The starting design is a nanobody modelled against bacterial holo-[acyl-carrier-protein] synthase, lying across a largely hydrophobic face of the target's β-strands.

Target sequence: MILGLGVDIVQISRIEAALKRHGRRFENRLFTAEELAYCRKRPRPALHLAGRFAAKEAASKALGTGMRGVSFREIEIIREPSGRPGLRFHGRAAEVARALGVRTAFVSLSHEQGVAVAVVVLEG

Starting nanobody: QLQLVESGGGLVQAGGSMRLSCAASGSIRGYVMGWHRQAPGKQRELVAAILRDVTIYDDSVKGRFTISRDNTKNTVYLQMNSLKVEDTAVYYCARMDVGDSVRFYWGQGTQVTVSS

This is the structural model for those sequences.
């Protein structure tokens, strides 16, 4: 049973500009240490950070809260053992997911033509 | 190759209604289908999406726009009511193939212009 759906599109250049303008303060407010460690190892870290930003926004829409109801760090994009992206909820986001009856969260993300896109599906 | 063709756009006065259609050359059953829009000088943004019985809407269109689909005709619709000038944009249909990554298939777009 599908309990939630979210889609988001983000210009990668907007994330790049925010990183240049605000640096570590921006990174630490939006991303977990594990997310930053993973993305910094990639050839173009901003591209992967933009993907995670889009995925966090998509997940907040799927939860029905938007980013006013939960924080960015409460929605963590992880790597599954298979290498696929996955979602982990913390704090308030975890409470909302539990209340909705979420058993499984799927996230798909990609980059194309200067944008990062993400789709999140929550199942019960 | 999947093709998506939007139709139904045009000029409409504020407060009016318009229905967009998106005909797919292949199946839409089981896929995330959506409408996005891009106004001049702005980024392309999600308007509405549907997967099975679940729909989502951008806050700016909730209560005014309705996404629906007909799986037998491989067609997605966007009913737009109480149109505002700020709804003026090119509207794009999309199929979003969700897996290890997401692949977007886009239509060519249809212009919607809302006059005051």
């Amino acid at each position: 049973m599908i309990l939630g759906l979210g889609v988001d599109i983000v210009q990668i250049s907007r994330i790049e500009a925010a990183l240049k303008r605000h640096g570590r303060r921006f990174e630490n407010r939006l991303f977990t240490a594990e997310e930053l460690a993973y993305c910094r190892k990639r050839p173009r870290p901003a591209l992967h950070l933009a993907g995670r930003f889009a995925a966090k926004e998509a997940a907040s829409k799927a939860l029905g809260t938007g980013m006013r109801g939960v924080s960015f760090r409460e929605i963590e994009i992880i790597r599954e053992p298979s290498g696929r992206p996955g979602l982990r909820f913390h704090g308030r986001a975890a409470e909302v997911a539990r209340a909705l009856g979420v058993r499984t969260a799927f996230v798909s993300l990609s980059h194309e033509q200067g944008v990062a896109v993400a789709v999140v599906v929550l199942e019960g | 190759q999947l093709q998506l063709v939007e139709s139904g756009g045009g000029l409409v006065q504020a407060g009016g209604s318009m229905r967009l259609s998106c005909a797919a050359s292949g199946s839409i059953r089981g896929y995330v289908m959506g409408w996005h829009r891009q106004a001049p000088g702005k980024q392309r943004e999600l308007v509405a999406a549907i997967l099975r019985d679940v729909t989502i809407y951008d806050d700016s269109v909730k209560g005014r726009f309705t996404i629906s689909r007909d799986n037998t005709k491989n067609t997605v619709y966007l009913q737009m009511n109480s149109l505002k000038v700020e709804d003026t944009a090119v509207y794009y249909c999309a199929r979003m193939d969700v897996g290890d990554s997401v692949r977007f298939y886009w239509g060519q777009g249809t212009q919607v212009t809302v006059s005051s």

Residues are numbered sequentially along each chain, not by an antibody scheme. The binder's CDR1 and CDR2 loops cover target Ile2, Leu5, Gly6 and Val121, while its framework rests on target Val7, Ile9 and Gln11. CDR3 spreads over target Ser108 to Ser110, Val117 and Val119, and forms a salt bridge with target Arg84.

Each step alters the baseline, the best design so far, and is judged against it. Every structure and outcome here is a computed prediction, not a laboratory measurement.

## Step 1: R52L

Binder Arg52, in CDR2, rests against Ile2 in a target loop. In silico, the R52L variant's affinity falls far below the baseline's.

No reliable binding pose emerges, so there are no new contacts to read. Leucine looks a natural partner for isoleucine, but arginine may suit this spot by offering both a hydrocarbon stem and a tip that is comfortable in water.

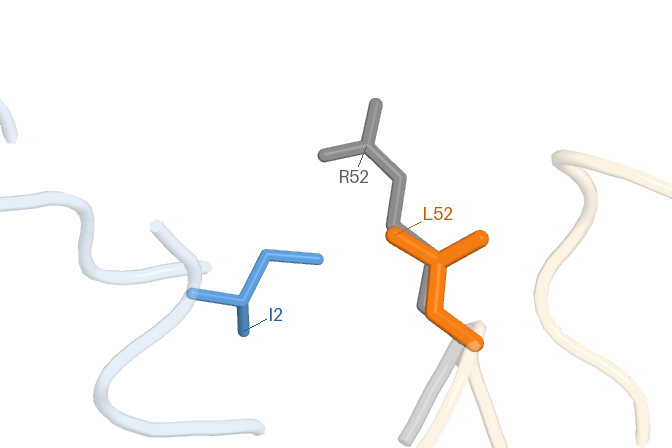
R52L is overlaid on the baseline pose near target Ile2, with the old side chain gray, the new one orange and the target blue. These views use one predicted model apiece and draw its polar contacts as dashes; the text counts only contacts that most of the models share.

## Step 2: R52H/V54L/S101M

Binder Arg52 and Val54 both contact target Ile2, while Ser101 grazes target Ser108 and Leu109. The variant is predicted to have lower affinity.

His52 only brushes Ile2, although Leu54 extends its reach to target Gly4 and Leu5. Farther away, binder His36 and Trp106 lose target Ile9, and Val102 loses target Val117. Extra contact at CDR2 may come at the cost of seating elsewhere, but no single change can be blamed.

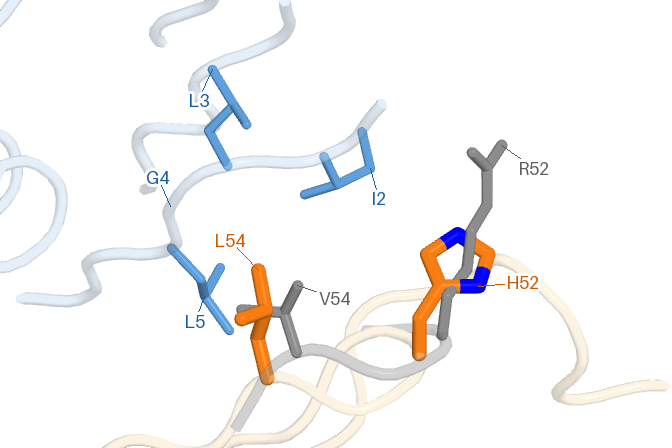
V54L and R52H are shown with target Ile2, Leu3, Gly4 and Leu5.

## Step 3: V32F/V102T/F104N

Binder Val32 touches target Leu5. Val102 lies against target Ser108, Leu109, Val117 and Val119, and Phe104 shares Val117. With these changes, predicted binding suffers badly.

The model cannot place the binder with confidence. Polar side chains facing the target's valines could be responsible, as could the added bulk at position 32.

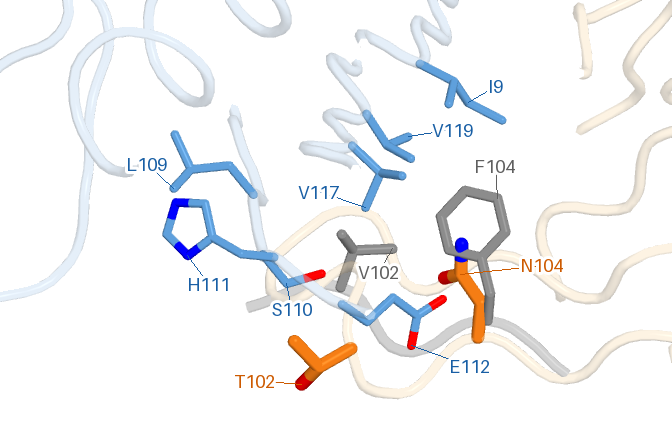
V102T and F104N are overlaid on the baseline pose near target Leu109, Ser110, Val117 and Val119.

## Step 4: R52L/M96I/S101D

In the binder, Arg52 meets target Ile2, Met96 spans target Val7 and Val119, and Ser101 skims target Ser108 and Leu109. Swapping in this trio is expected to leave a much weaker binder.

Again the pose is uncertain. R52L alone has a similar effect, so this step says little about the other two changes.

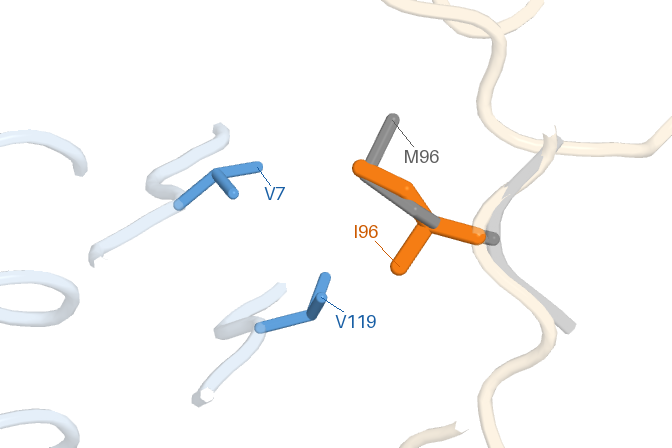
M96I is overlaid on the baseline pose beside target Val7 and Val119.

## Step 5: V32F

Here only CDR1's Val32, which sits on target Leu5, is replaced. Computed affinity declines sharply relative to the baseline.

No dependable pose remains, suggesting that an aromatic ring does not fit where valine does. This change could account for step 3 by itself.

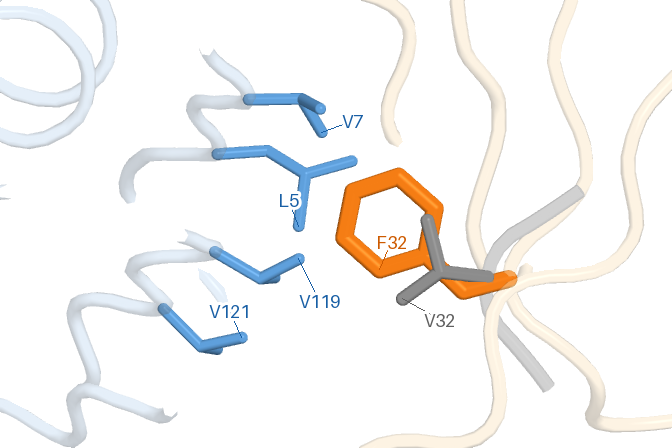
V32F is shown with target Leu5, Val7, Val119 and Val121.

## Step 6: D100Q/V102L

Binder Asp100 makes the salt bridge with target Arg84, and Val102 covers target Ser108, Leu109, Val117 and Val119. The variant is predicted to preserve affinity, and the baseline stays.

Gln100 still touches Arg84 but has no charge to pair with it. Leu102 adds target Ala118 and backbone hydrogen bonds with Ser108 and Leu109, while binder His36 and Trp106 leave target Ile9. The gains and losses plausibly cancel.

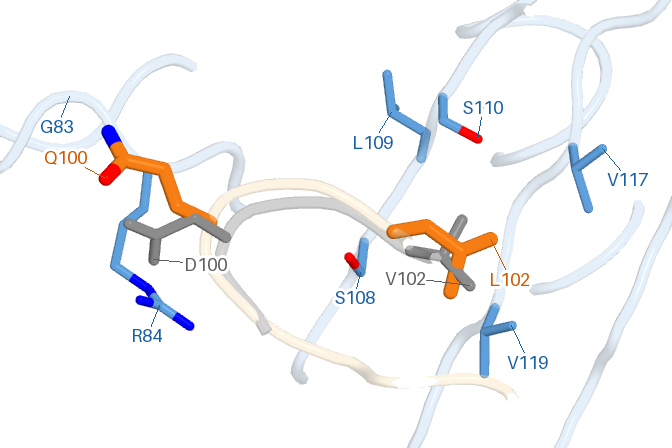
V102L and D100Q appear with target Arg84, Ser108 to Ser110, Val117 and Val119.

## Step 7: V32I/L51Y/V54L

Binder Val32 contacts target Leu5, Leu51 bridges target Ile2 and Val121, and Val54 also meets Ile2. When all three are replaced, modelled binding suffers severely.

The variant has no convincing placement. Each side chain grows around the same patch, so crowding is a reasonable guess, though the changes cannot be separated.

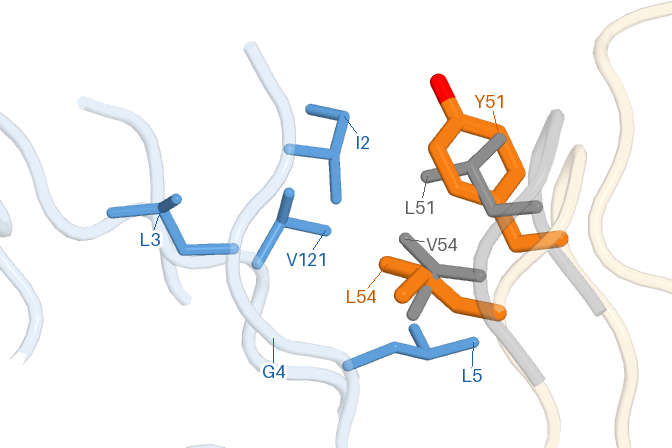
V54L and L51Y are shown with target Ile2 to Leu5 and Val121.

## Step 8: D100Q/S101Y

Binder Asp100 pairs with target Arg84, and Ser101 lightly touches target Ser108 and Leu109. Swapping in D100Q/S101Y is expected to weaken binding.

Gln100 now only grazes Arg84, Tyr101 finds no firm contact, and binder Met96 loses target Val119. Unlike in step 6, nothing seems to compensate for the missing salt bridge.

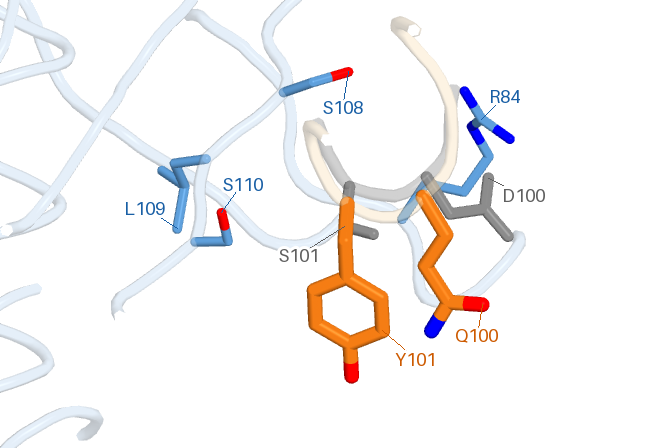
D100Q and S101Y appear with target Arg84 and Ser108 to Ser110.

## Step 9: M96I/F104A

Binder Met96 covers target Val7 and Val119, while Phe104 covers target Val117. In silico, the variant's affinity declines from the baseline.

Ile96 scarcely reaches its valines, Ala104 has no lasting contact, and binder Val32 loses target Leu5. The shorter side chains probably leave this hydrophobic surface poorly covered.

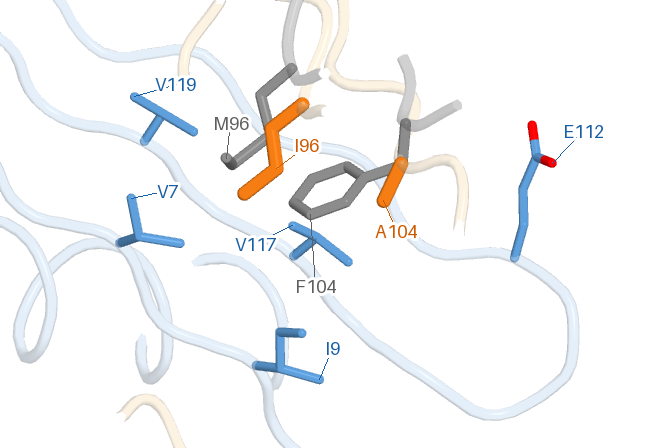
M96I and F104A are shown with target Val7, Ile9, Val117 and Val119.

## Step 10: I56L

Binder Ile56, in CDR2, lies on target Leu5 and Gly6. I56L is predicted to enhance affinity and becomes the baseline.

Leu56 keeps those neighbours and adds target Val7. Leucine has the same size as isoleucine but branches farther from the backbone, which likely lets it fit better along the strand.

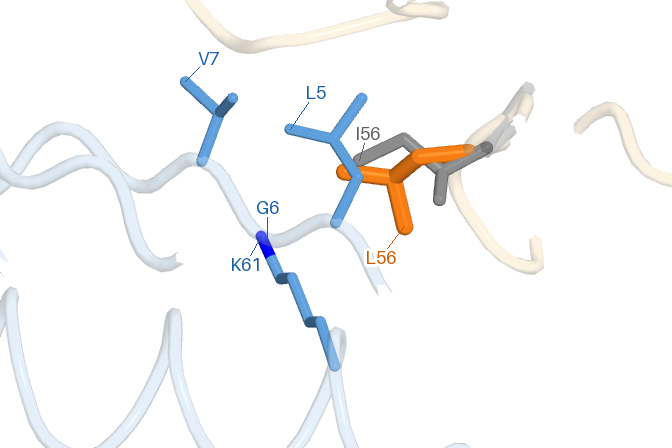
I56L is shown with target Leu5, Gly6, Val7 and Lys61.

## Step 11: L56A/S101E

Binder Leu56 now covers target Leu5 to Val7, while Ser101 skims target Ser108 to Ser110. With this pair of changes, predicted binding suffers greatly.

Ala56 retains only Leu5, and Glu101 stays peripheral. Binder Val102 also loses target Val117, and Trp106 loses target Ile9. Removing leucine's bulk is the likelier cause, although it is not tested alone.

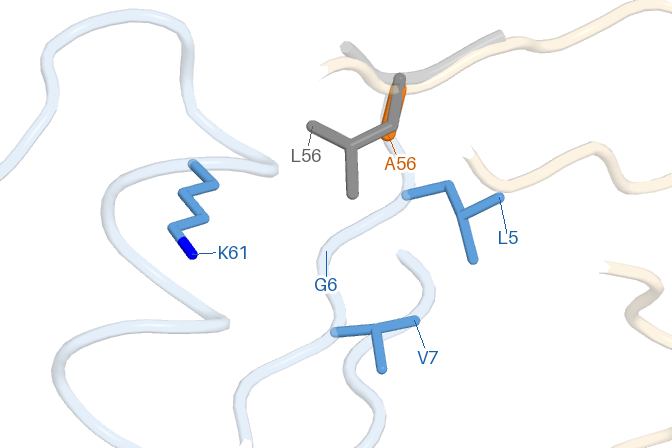
L56A is shown with target Leu5, Gly6, Val7 and Lys61.

## Step 12: D97E/V102A

Binder Asp97 has no persistent target contact, whereas Val102 touches target Ser108, Leu109, Val117 and Val119. Swapping in D97E/V102A is expected to give a stronger binder, and both changes join I56L in the baseline.

Glu97 brushes Ser108, and Ala102 packs against that serine alone. Meanwhile binder Phe104 spreads onto target Ser110 and Val119, and binder Arg44 reaches target Ile9. A smaller residue at 102 may let the ring settle closer, but the credit belongs to the pair.

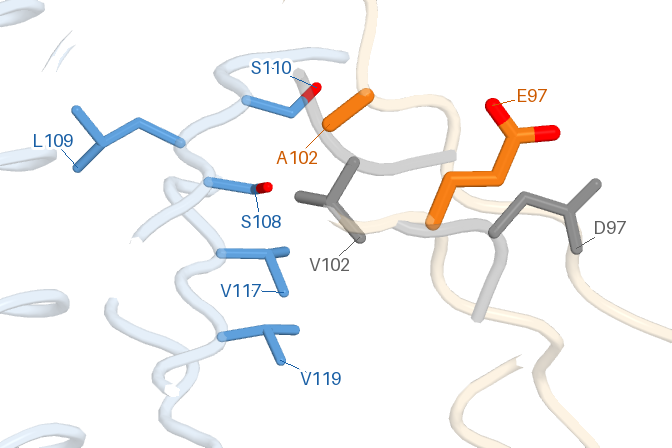
V102A and D97E appear with target Ser108 to Ser110, Val117 and Val119.

## Step 13: F104L

Binder Phe104 now rests on target Ser110, Val117 and Val119. In silico, the F104L variant's affinity drops far below the baseline's.

Leu104 keeps only Val117, although binder Val98 gains target Val121. In this setting, leucine apparently cannot replace the ring's broad coverage.

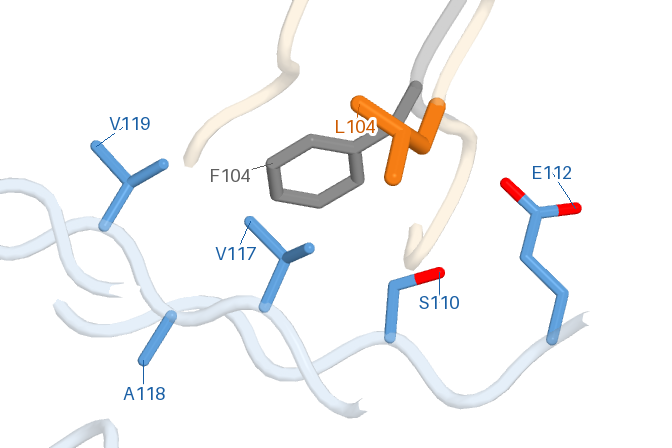
F104L is shown with target Ser110, Glu112 and Val117 to Val119.

## Step 14: R52N/L56N/M96I

Binder Arg52 meets target Ile2, Leu56 covers target Leu5 to Val7, and Met96 spans target Val7 and Val119. The model rates this variant as affinity-lowering.

Asn52 hardly reaches Ile2. Asn56 hydrogen-bonds to the backbone of target Leu5 and Lys61 but gives up Gly6 and Val7, while Ile96 keeps methionine's partners. The new bonds may not repay the lost packing, since polar groups must shed water to form them.

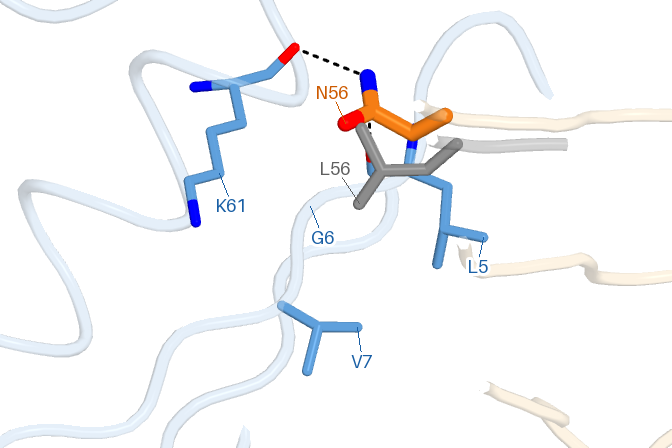
L56N is shown with target Leu5, Gly6, Val7 and Lys61.

## Step 15: M96I/S101E/F104L

Binder Met96 contacts target Val7 and Val119, Ser101 has no stable partner, and Phe104 covers target Ser110, Val117 and Val119. With these changes together, predicted binding improves, and all three enter the baseline.

Ile96 keeps Val119 and Leu104 keeps Val117. Binder Ala102 gains backbone hydrogen bonds with target Ser108 and Leu109, which Glu101 merely brushes. Binder His36 picks up target Ile9, while Val32 loosens from target Leu5.

Each of these changes has appeared in a losing variant, F104L on its own. Together they may reseat CDR3 so that its backbone pairs with the target strand. That cannot be the whole explanation, because the Leu109 bond also forms in step 14.

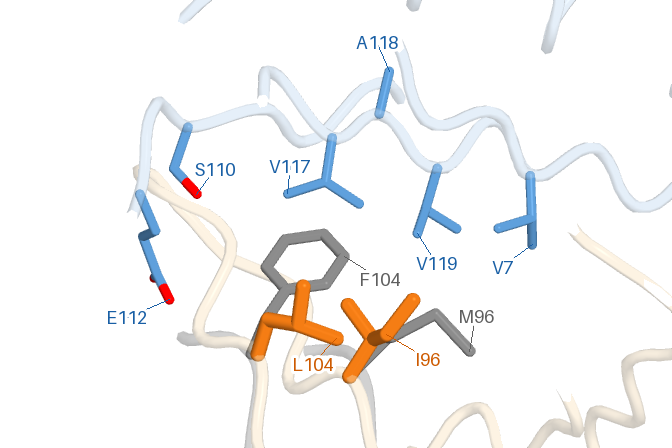
F104L and M96I appear with target Val7, Ser110, Val117 and Val119.

## Step 16: V32W/R52I

Binder Val32 now just skirts target Leu5, Val7 and Val119, and Arg52 still meets target Ile2. Swapping in V32W/R52I is expected to leave a far weaker binder.

No trustworthy pose results. Extra bulk at 32 and a purely hydrophobic residue at 52 echo steps 5 and 1, so either could be responsible.

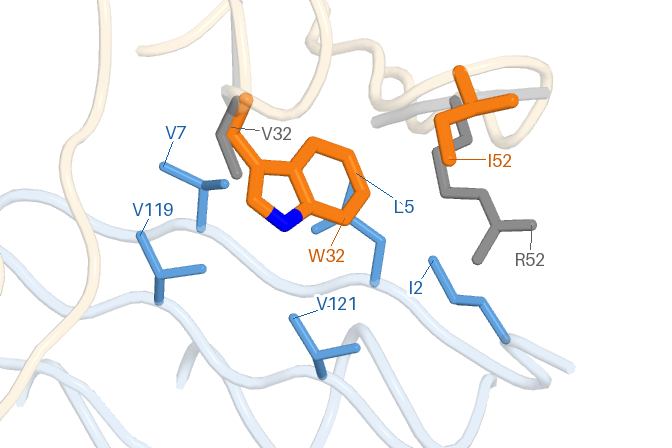
V32W and R52I are overlaid on the baseline pose near target Ile2, Leu5, Val7 and Val119.

## Step 17: E101L/A102Y/R103L

Binder Ala102 hydrogen-bonds through its backbone along target Ser108 to Ser110. Beside it, Glu101 grazes the same strand and Arg103 grazes target Glu112. Computed affinity declines steeply, and the baseline stays.

Tyr102 lies against the strand without those hydrogen bonds, and neither leucine holds a target contact. Binder Leu56 also loses target Lys61, and Val98 loses target Ser108. The large ring may push the backbones apart, though removing two charged residues could also matter.

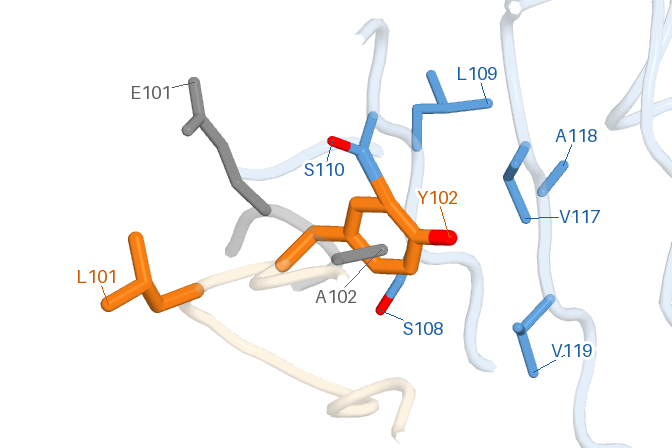
A102Y and E101L appear with target Ser108 to Ser110 and Val117 to Val119.

## The resulting design

The best design comes from step 15 and carries I56L/M96I/D97E/S101E/V102A/F104L. It is predicted to bind far better than the start, with a confidently modelled interface.

Final nanobody: QLQLVESGGGLVQAGGSMRLSCAASGSIRGYVMGWHRQAPGKQRELVAAILRDVTLYDDSVKGRFTISRDNTKNTVYLQMNSLKVEDTAVYYCARIEVGDEARLYWGQGTQVTVSS

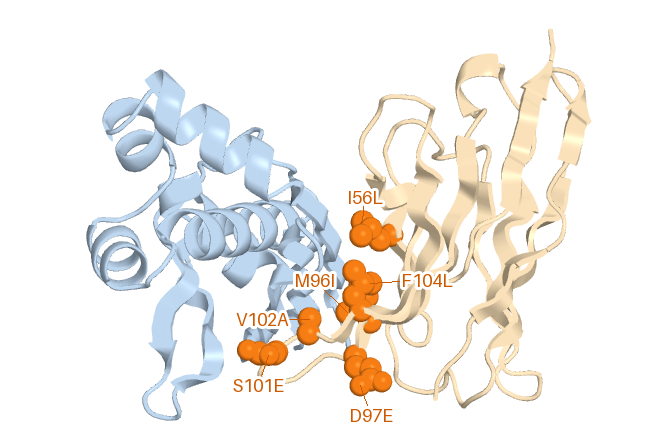
The whole final complex is shown with the target pale blue, the binder pale orange and side chains that differ from the start as orange spheres.

The predictions favor closely fitted hydrophobic side chains across this target's strands. The clearest case is leucine at binder position 56, covering target Leu5 to Val7. Binder Leu51 and Val54 surround target Ile2, while framework His36, Leu46 and Trp106 cover target Val7 and Ile9, though those framework positions are never varied.

In CDR3, the favored arrangement has a small residue at 102 with its backbone bonded along target Ser108 to Ser110, and hydrophobic residues at 96, 98 and 104 over target Val117 and Val119. These positions are best judged together, since leucine at 104 succeeds only alongside M96I/S101E. Binder Asp100 supplies a salt bridge to target Arg84, whose loss is tolerated only in the company of V102L.

The predictions disfavor enlarging binder Val32 or replacing Arg52, especially with a purely hydrophobic residue. On the weaker evidence of combined changes, they also disfavor small or polar residues at binder positions 56 and 104, and tyrosine at 51, 101 or 102.